Student: The target is an HTH OST-type domain-containing protein from Rodentibacter trehalosifermentans, possibly just one domain of it.

Its sequence is: MKKNDDIESNINYDEIKKAFEKVEKNGTALLSTFAESLNRIGFQYKSHGYKRFFDFCNDLEGYEIISHDDDQTFSIKPQN

The starting binder is a nanobody: QVQLQESGGGLVQAGGSLRLSCAASGSDGSIILMDWDRQAPGKQRELVATINILGRINYADSVKGRFTISRDNAKNTVYLQMNSLKPEDTAVYYCNAKEFLPSGTYDDYWGQGTQVTVSS

The predicted pose of the binder on its target:
Amino acid sequence: MKKNDDIESNINYDEIKKAFEKVEKNGTALLSTFAESLNRIGFQYKSHGYKRFFDFCNDLEGYEIISHDDDQTFSIKPQN
Amino acid sequence: QVQLQESGGGLVQAGGSLRLSCAASGSDGSIILMDWDRQAPGKQRELVATINILGRINYADSVKGRFTISRDNAKNTVYLQMNSLKPEDTAVYYCNAKEFLPSGTYDDYWGQGTQVTVSS
């Protein structure tokens, strides 16, 4: 269905991994830096049905979000 | 642009309760942190309570056990339940929201403030 909410259900995990690897340090990337890396390759989380970037990252298979001690800085890393 | 709508302030006797609400609208990104600050006359603004998008909560020591912060992420609304109020809690209470934008940048927004007055 290409009418309203053109949702692409298939996330290209090779693109995700490449974007993460470009900006990770010691296995972890700042969420802001990860967002910028995805933006640089033209990745659009909204095309996959997400209104908010955090919801996209929370659903991202094989990754987890980490809250830093200041409660306003976040990172993402591969799950063990 | 994010707009913050605060409500729930007023006059209450010591020992009483109030519930503050703050709704954020107009976000183009994620509201990653919402908090309440307060400023009493002649004092510096101080953090009262925070809640982030993952549900981590922190309180100022002076309000622990009396105040409860909660958040409805679907509505981008934060609440502050204030119980066992003391005259020392008298202040203008400000809602703050931090927005994380798709560009990877952060913006900070403040409400107008709502007066809480606790009479002895």
């Amino acid at each position: 269905m290409k009418k309203n909410d053109d949702i692409e259900s298939n996330i290209n995990y090779d693109e995700i991994k490449k974007a993460f690897e470009k900006v990770e340090k010691n296995g972890t990337a700042l969420l802001s830096t990860f967002a910028e890396s995805l933006n640089r390759i033209g990745f659009q989380y909204k095309s996959h049905g997400y209104k908010r970037f955090f919801d996209f990252c929370n659903d991202l298979e094989g990754y987890e979000i980490i809250s830093h001690d200041d409660d306003q800085t976040f990172s993402i890393k591969p799950q063990n | 642009q994010v707009q913050l709508q605060e409500s729930g302030g007023g006059l209450v006797q010591a020992g009483g309760s109030l519930r503050l609400s703050c709704a954020a609208s107009g976000s183009d990104g994620s509201i990653i942190l919402m908090d309440w600050d307060r400023q009493a006359p002649g004092k510096q603004r101080e953090l009262v309570a925070t809640i982030n998008i993952l549900g981590r909560i922190n309180y100022a020591d002076s309000v622990k056990g009396r105040f409860t912060i909660s958040r409805d992420n679907a509505k981008n609304t934060v609440y502050l339940q204030m119980n066992s109020l003391k005259p020392e809690d008298t202040a203008v209470y400000y809602c703050n929201a931090k927005e994380f934008l798709p560009s990877g940048t952060y913006d900070d927004y403040w409400g107008q403030g709502t007066q809480v007055t606790v009479s002895s």

What site are we looking at?

Tutor: A target surface made of helices, including S32, F53 and F54, strand residues S67 and F74, and loops carrying R52, D71 and Q72. Numbering runs sequentially along each chain, with no antibody scheme. Every structure and outcome here is a prediction, presumably reasonable but never measured. Each round mutates the best design so far, the parent.

Student: Would you expect L54I, in the binder's CDR2, to help it engage the target?

Tutor: No, it is predicted to hinder engagement. Isoleucine moves the side chain's branch closer to the backbone, but neither version settles into a reliable pose, so contacts cannot explain the loss.

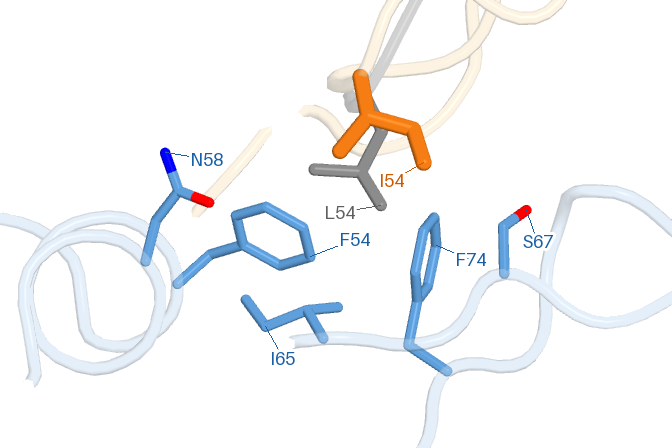
L54I near target F54, I65, S67 and F74, with the old side chain gray, the new one orange and target residues blue. Here and below, any dashes link polar atoms that lie close in one sampled model; the text follows the consensus of the predictions, so the two can differ.

Student: True or false: with S30D in CDR1, the binder no longer binds as well as the parent.

Tutor: False; it is predicted to bind better, and becomes the parent. A credible pose now appears, with D30 against target R52, F53 and F54, hydrogen bonding to the backbone of both phenylalanines. They begin a helix, where exposed backbone NH groups suit a carboxylate, so aspartate probably caps that helix.

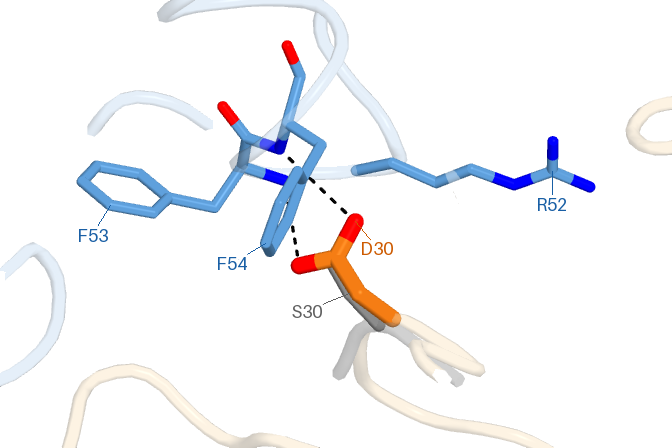
S30D beside target R52, F53 and F54.

Student: Is the D30Y variant worth pursuing for binding?

Tutor: No, predicted binding is far worse. The aspartate's bonds to the target backbone go, along with any dependable pose. A bulky, neutral ring presumably cannot replace a compact carboxylate there.

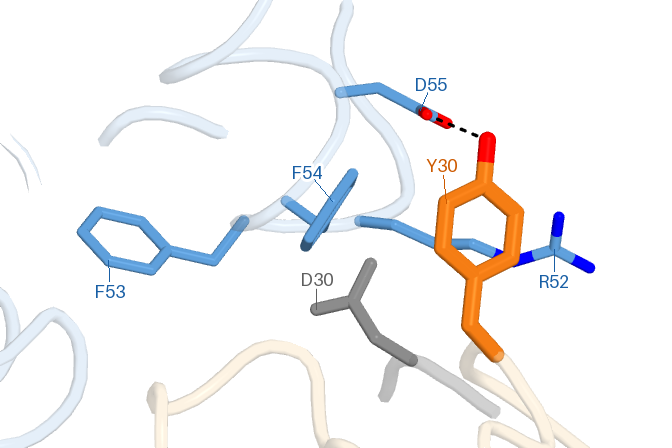
D30Y with target R52, F53, F54 and D55.

Student: After D30G, how well does this binder bind?

Tutor: Probably much less well, and again the model cannot place it reliably. Glycine crowds nothing but offers no side chain to the backbone of target F53 and F54. Alongside serine and tyrosine, this suggests that the carboxylate itself matters.

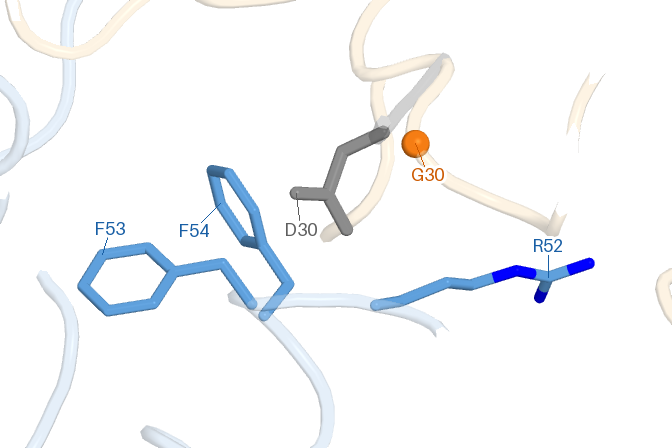
D30G laid onto the earlier design's pose, by target R52, F53 and F54.

Student: Would you expect D30Y together with S103T, in CDR3, to help?

Tutor: No, the pair should hinder engagement severely. The parent's S103 only grazes target E36 and N39, and the variant has no convincing pose. D30Y alone already does that, so threonine offers no rescue, and its own effect is unknown.

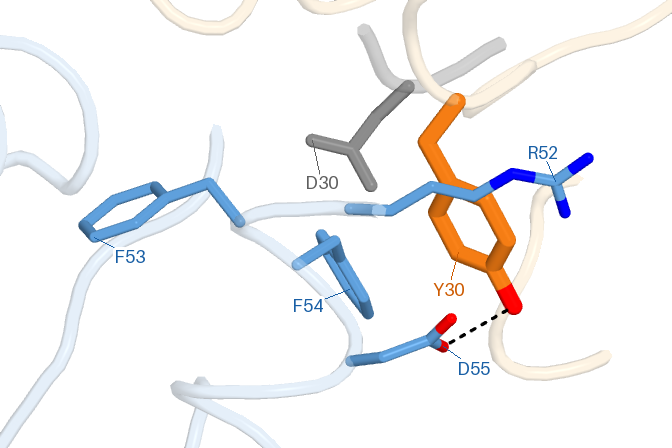
The D30Y mutation of the pair, with target R52, F53, F54 and D55.

Student: True or false: with N52D in CDR2, binding falls below the parent's.

Tutor: True; it is predicted to fall a long way, with no settled pose. Binder N52 hydrogen bonds to target S67 and the D71 backbone, and rests against D71 and F74. Aspartate gives up the amide's hydrogen donor and puts a negative charge beside D71, and either could be costly.

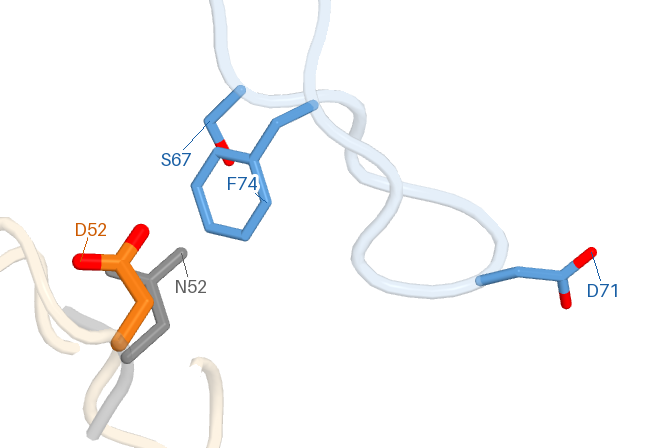
N52D near target S67, D71 and F74.

Student: Is L33W, in CDR1, worth pursuing?

Tutor: Yes, it is predicted to bind better, and we carry it forward. Leucine touches only target Q72, whereas tryptophan spans D71 and Q72, so its broad ring plausibly covers that loop more fully. Elsewhere, binder R56 trades a hydrogen bond to the target's H68 backbone for contact with S67, and binder Y106 reaches target T73.

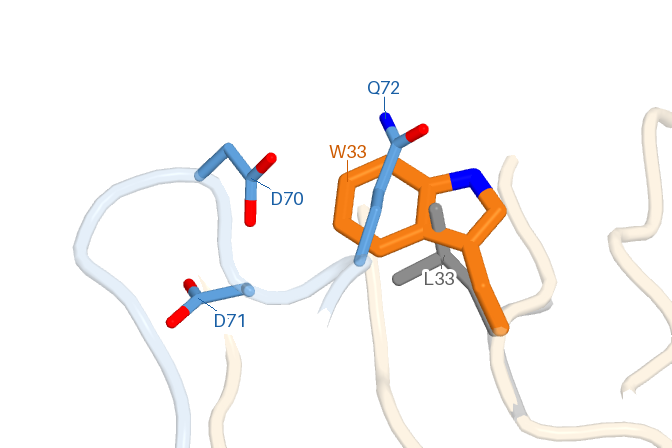
L33W beside target D70, D71 and Q72.

Student: After L54F, how well does the binder bind?

Tutor: Probably far less well. Leucine contacts target F74, and the new ring adds target F54 and I65, while binder P102 reaches target Y45. However, binder N52 loses its hydrogen bond to target S67 and its contact with F74, and binder I32 leaves target Q72. The rigid ring may win its contacts by displacing its neighbors.

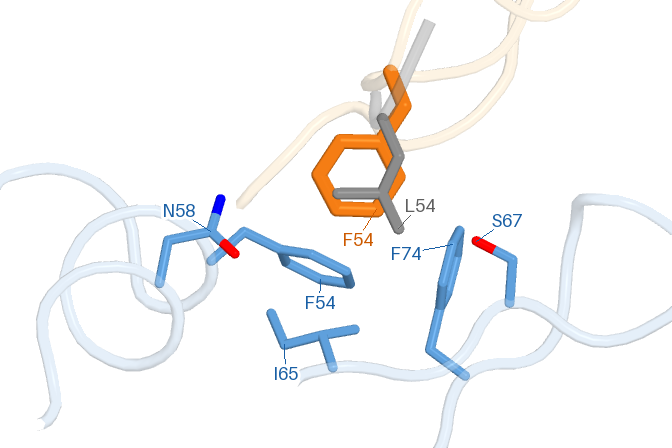
L54F among target F54, N58, I65, S67 and F74.

Student: Would you expect K98G, in CDR3, to help engagement?

Tutor: No, it should hinder it greatly. Lysine lies along target Q72 and hydrogen bonds to it; with glycine, the pose becomes uncertain. The lost contact may be responsible, though glycine could also loosen the base of CDR3.

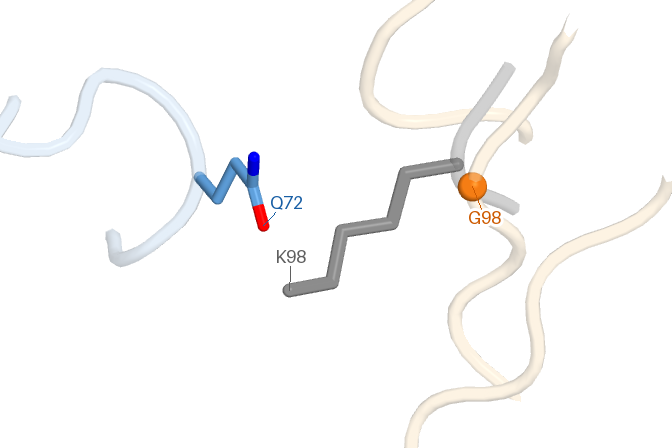
K98G next to target Q72.

Student: True or false: with F100L in CDR3, the binder no longer matches its parent.

Tutor: False; predicted binding improves, making this the new parent. Phenylalanine touches target L31, S32, A35, F53 and F54, while leucine keeps only S32. Yet binder I53, L54 and P102 gain contacts with target R52, F54 and Y45, respectively. Binder I32 leaves target Q72 and F74, and the bond from binder N52 to target S67 goes. Perhaps the smaller side chain lets the loops seat better overall.

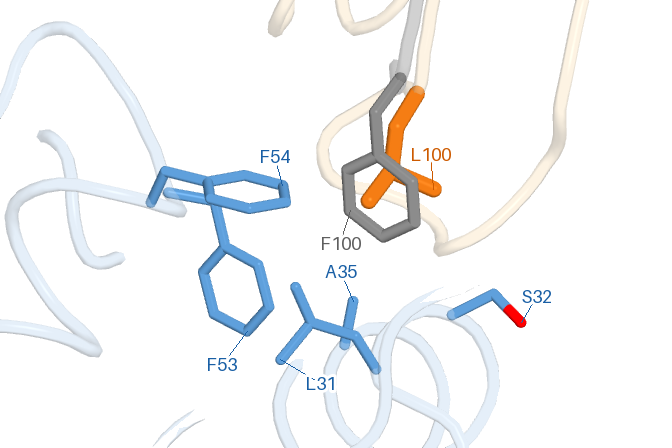
F100L with target L31, S32, A35, F53 and F54.

Student: Is S103D worth pursuing?

Tutor: Not for binding, which is predicted to stay about the same, so the parent stands. Serine and aspartate both just skim target A35, E36 and N39. The position seems too peripheral for a charge near E36 to matter.

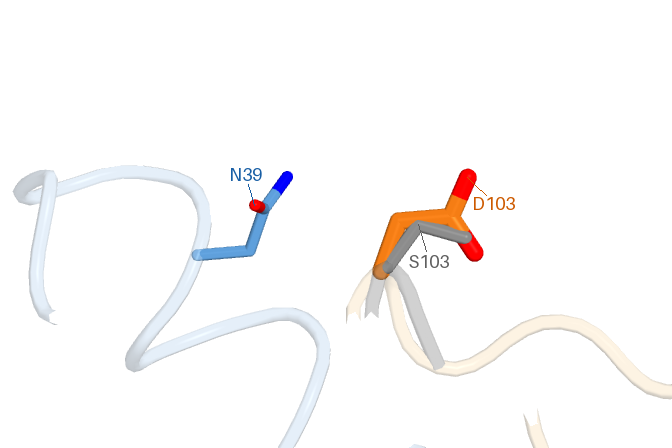
S103D near target N39.

Student: After S103G, how well does it bind?

Tutor: Probably about as well as before, so serine stays. Glycine loses the faint contact with target A35 and still brushes E36 and N39, again suggesting that this side chain contributes little.

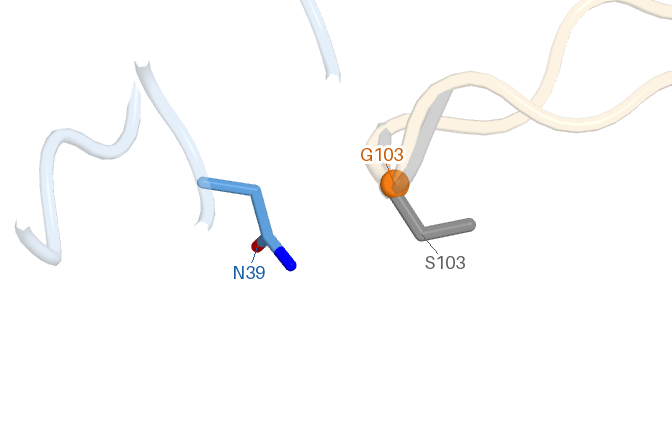
S103G near target N39.

Student: Would you expect G29L, in CDR1, to help?

Tutor: No, it should hurt substantially. Glycine sits lightly by target Y45 and K46, whereas leucine grazes R52. Binder D28 loses its backbone hydrogen bond to target K46 and meets K51 instead. Binder I53 and P102 leave target R52 and Y45, although binder I32 regains target Q72 and F74. The loop may need glycine's small size or flexibility to sit properly.

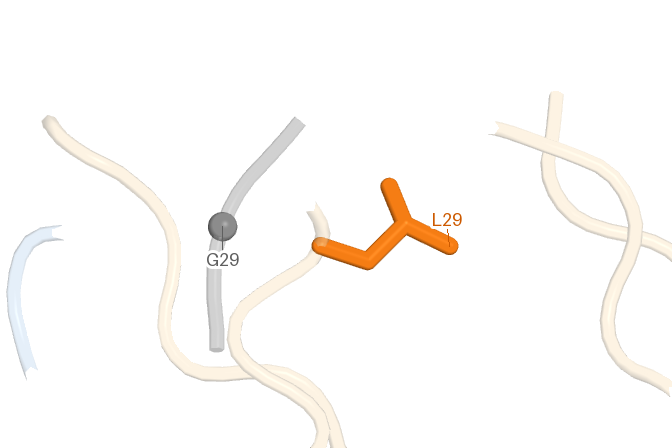
G29L, with the old binder laid onto the new pose and no target residue close enough to draw.

Student: True or false: with L54R, the binder binds less well than the parent.

Tutor: False; it is predicted to bind about as well, and the parent stays. Arginine keeps leucine's contacts with target F54 and F74, adds I65, and hydrogen bonds to S67 and the I65 backbone. Binder N52 loses its packing against target D71. The flexible chain apparently fits, but the cost of stripping water from its charge may cancel the new bonds.

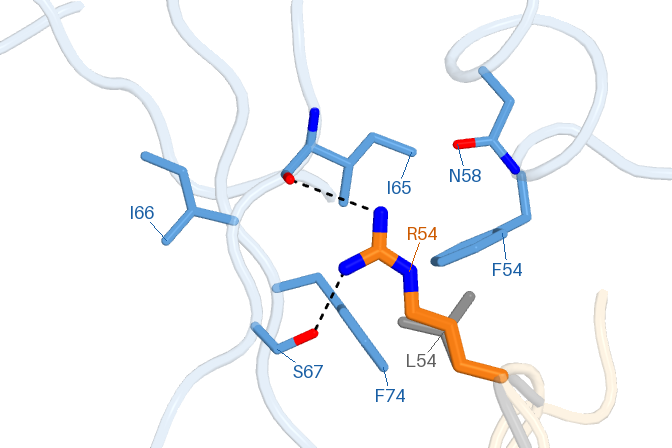
L54R among target F54, I65, S67 and F74.

Student: Is L54V combined with Y106Q, in CDR3, worth pursuing?

Tutor: Yes, predicted binding is better, and both mutations enter the parent. Valine touches target F54 and F74 as leucine does, and glutamine meets target S32 as tyrosine does. Binder K98 loses its hydrogen bond to target Q72 but rests against it. These contacts don't explain the gain, and neither mutation can be credited alone.

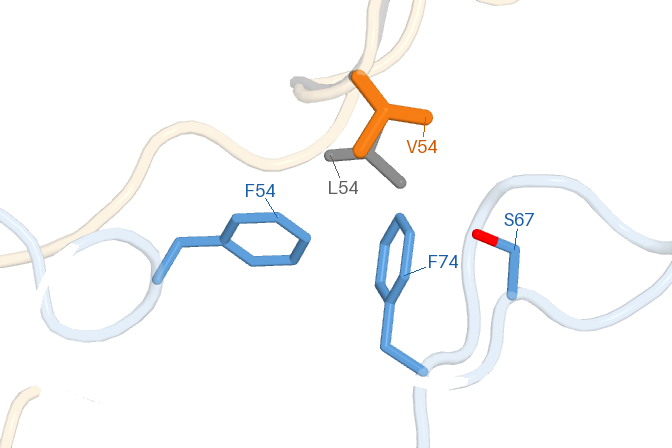
The L54V mutation of the pair, by target F54, S67 and F74.

Student: After W33R, how well does it bind?

Tutor: Probably about as well, so tryptophan remains. Arginine gives up contact with target D71, keeps Q72, and hydrogen bonds to Q72 and the D70 backbone. Binder K75 also comes near the like charge of target R52. A long hydrogen bond donor plausibly suits this acidic loop about as well as a broad ring.

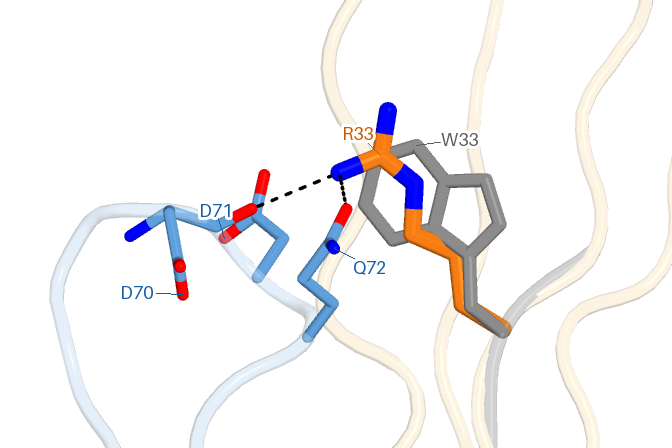
W33R beside target D70, D71 and Q72.

Student: Would you expect D28E, in CDR1, to help?

Tutor: No, predicted engagement seems unaffected, and we keep aspartate. Both residues hydrogen bond to target K46 through their own backbone, which probably makes the extra side chain length irrelevant.

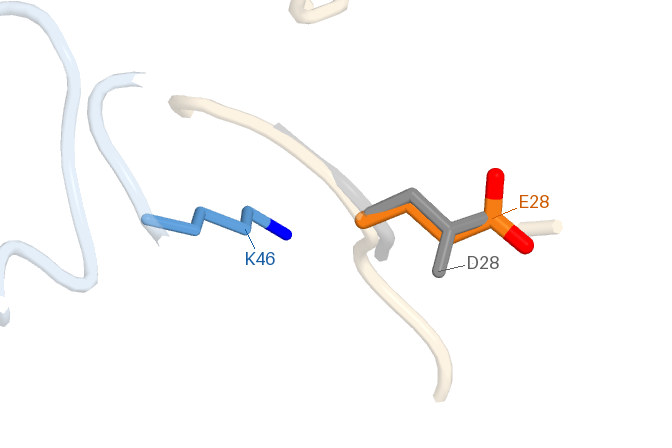
D28E next to target K46.

Student: True or false: with W33A and L100F together, the binder no longer binds as well as the parent.

Tutor: True; predicted binding is far weaker, with no trustworthy pose. Alanine removes the ring covering target D71 and Q72, while phenylalanine reverses an earlier gain at the position facing target S32. Both could contribute, and this round cannot separate them.

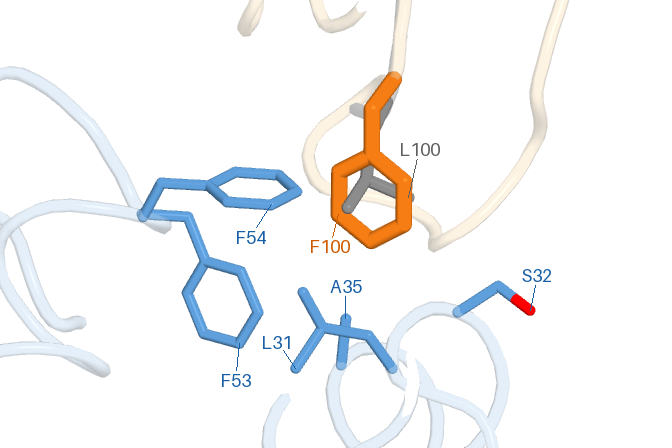
The L100F mutation of the pair, with target L31, S32, A35, F53 and F54.

Student: Is W33E worth pursuing?

Tutor: No, it is predicted to bind worse. Glutamate keeps contact with target Q72 but not D71. Binder N52 and R56 also lose contacts with D71, including N52's hydrogen bond to its backbone. New links, a hydrogen bond from binder T50 to target Q72 and a salt bridge from binder R56 to target D69, don't compensate. The acidic loop probably repels the added negative charge.

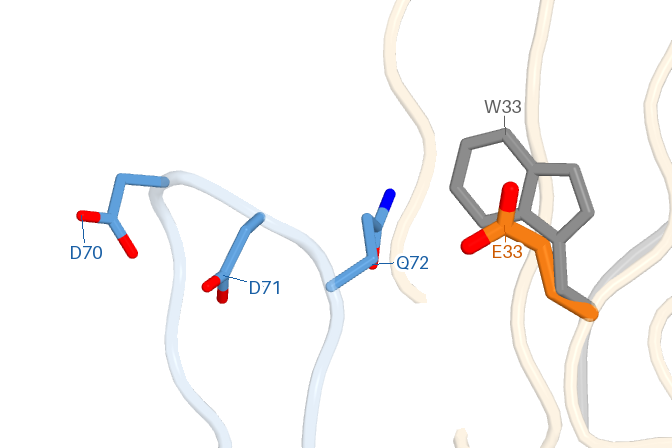
W33E beside target D70, D71 and Q72.

Student: Which design comes out best overall?

Tutor: The one carrying S30D, L33W, L54V, F100L and Y106Q. It has a confidently modelled interface and is predicted to bind far better than the start.

Its sequence is: QVQLQESGGGLVQAGGSLRLSCAASGSDGDIIWMDWDRQAPGKQRELVATINIVGRINYADSVKGRFTISRDNAKNTVYLQMNSLKPEDTAVYYCNAKELLPSGTQDDYWGQGTQVTVSS

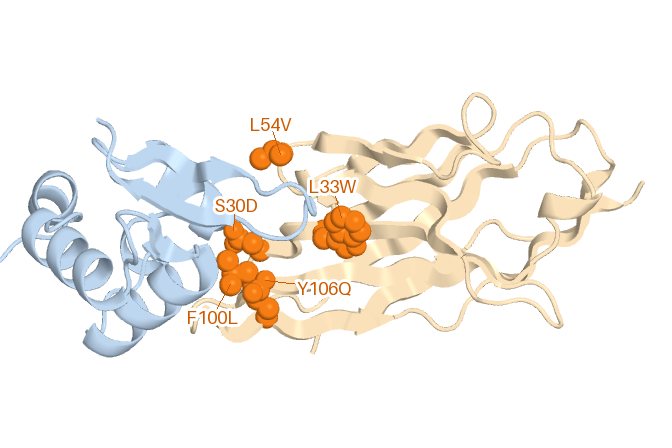
The whole final complex, with the target pale blue, the binder pale orange and side chains that differ from the start as orange spheres.

Student: So what does this target want from a binder?

Tutor: The predictions favor aspartate at binder position 30, bonded to the backbone of target F53 and F54, with glycine just before it. At the target's D71 and Q72 loop, they favor tryptophan or arginine at binder 33, a neutral amide at 52 and lysine at 98. Binder R56 adds a salt bridge to target D71, and binder N58 a hydrogen bond, though neither position is varied.

Target F54 and F74 are covered by binder I53 and V54; at binder 54, leucine and flexible arginine also fit. Facing target S32, leucine is favored over phenylalanine at binder 100, while Q106 is supported only together with V54. Binder positions 28 and 103 tolerate the single mutations tried.

The predictions argue against replacing binder D30, shrinking K98 to glycine, putting leucine at 29 or phenylalanine at 54, and adding negative charge at 33 or 52, beside the target's acidic loop.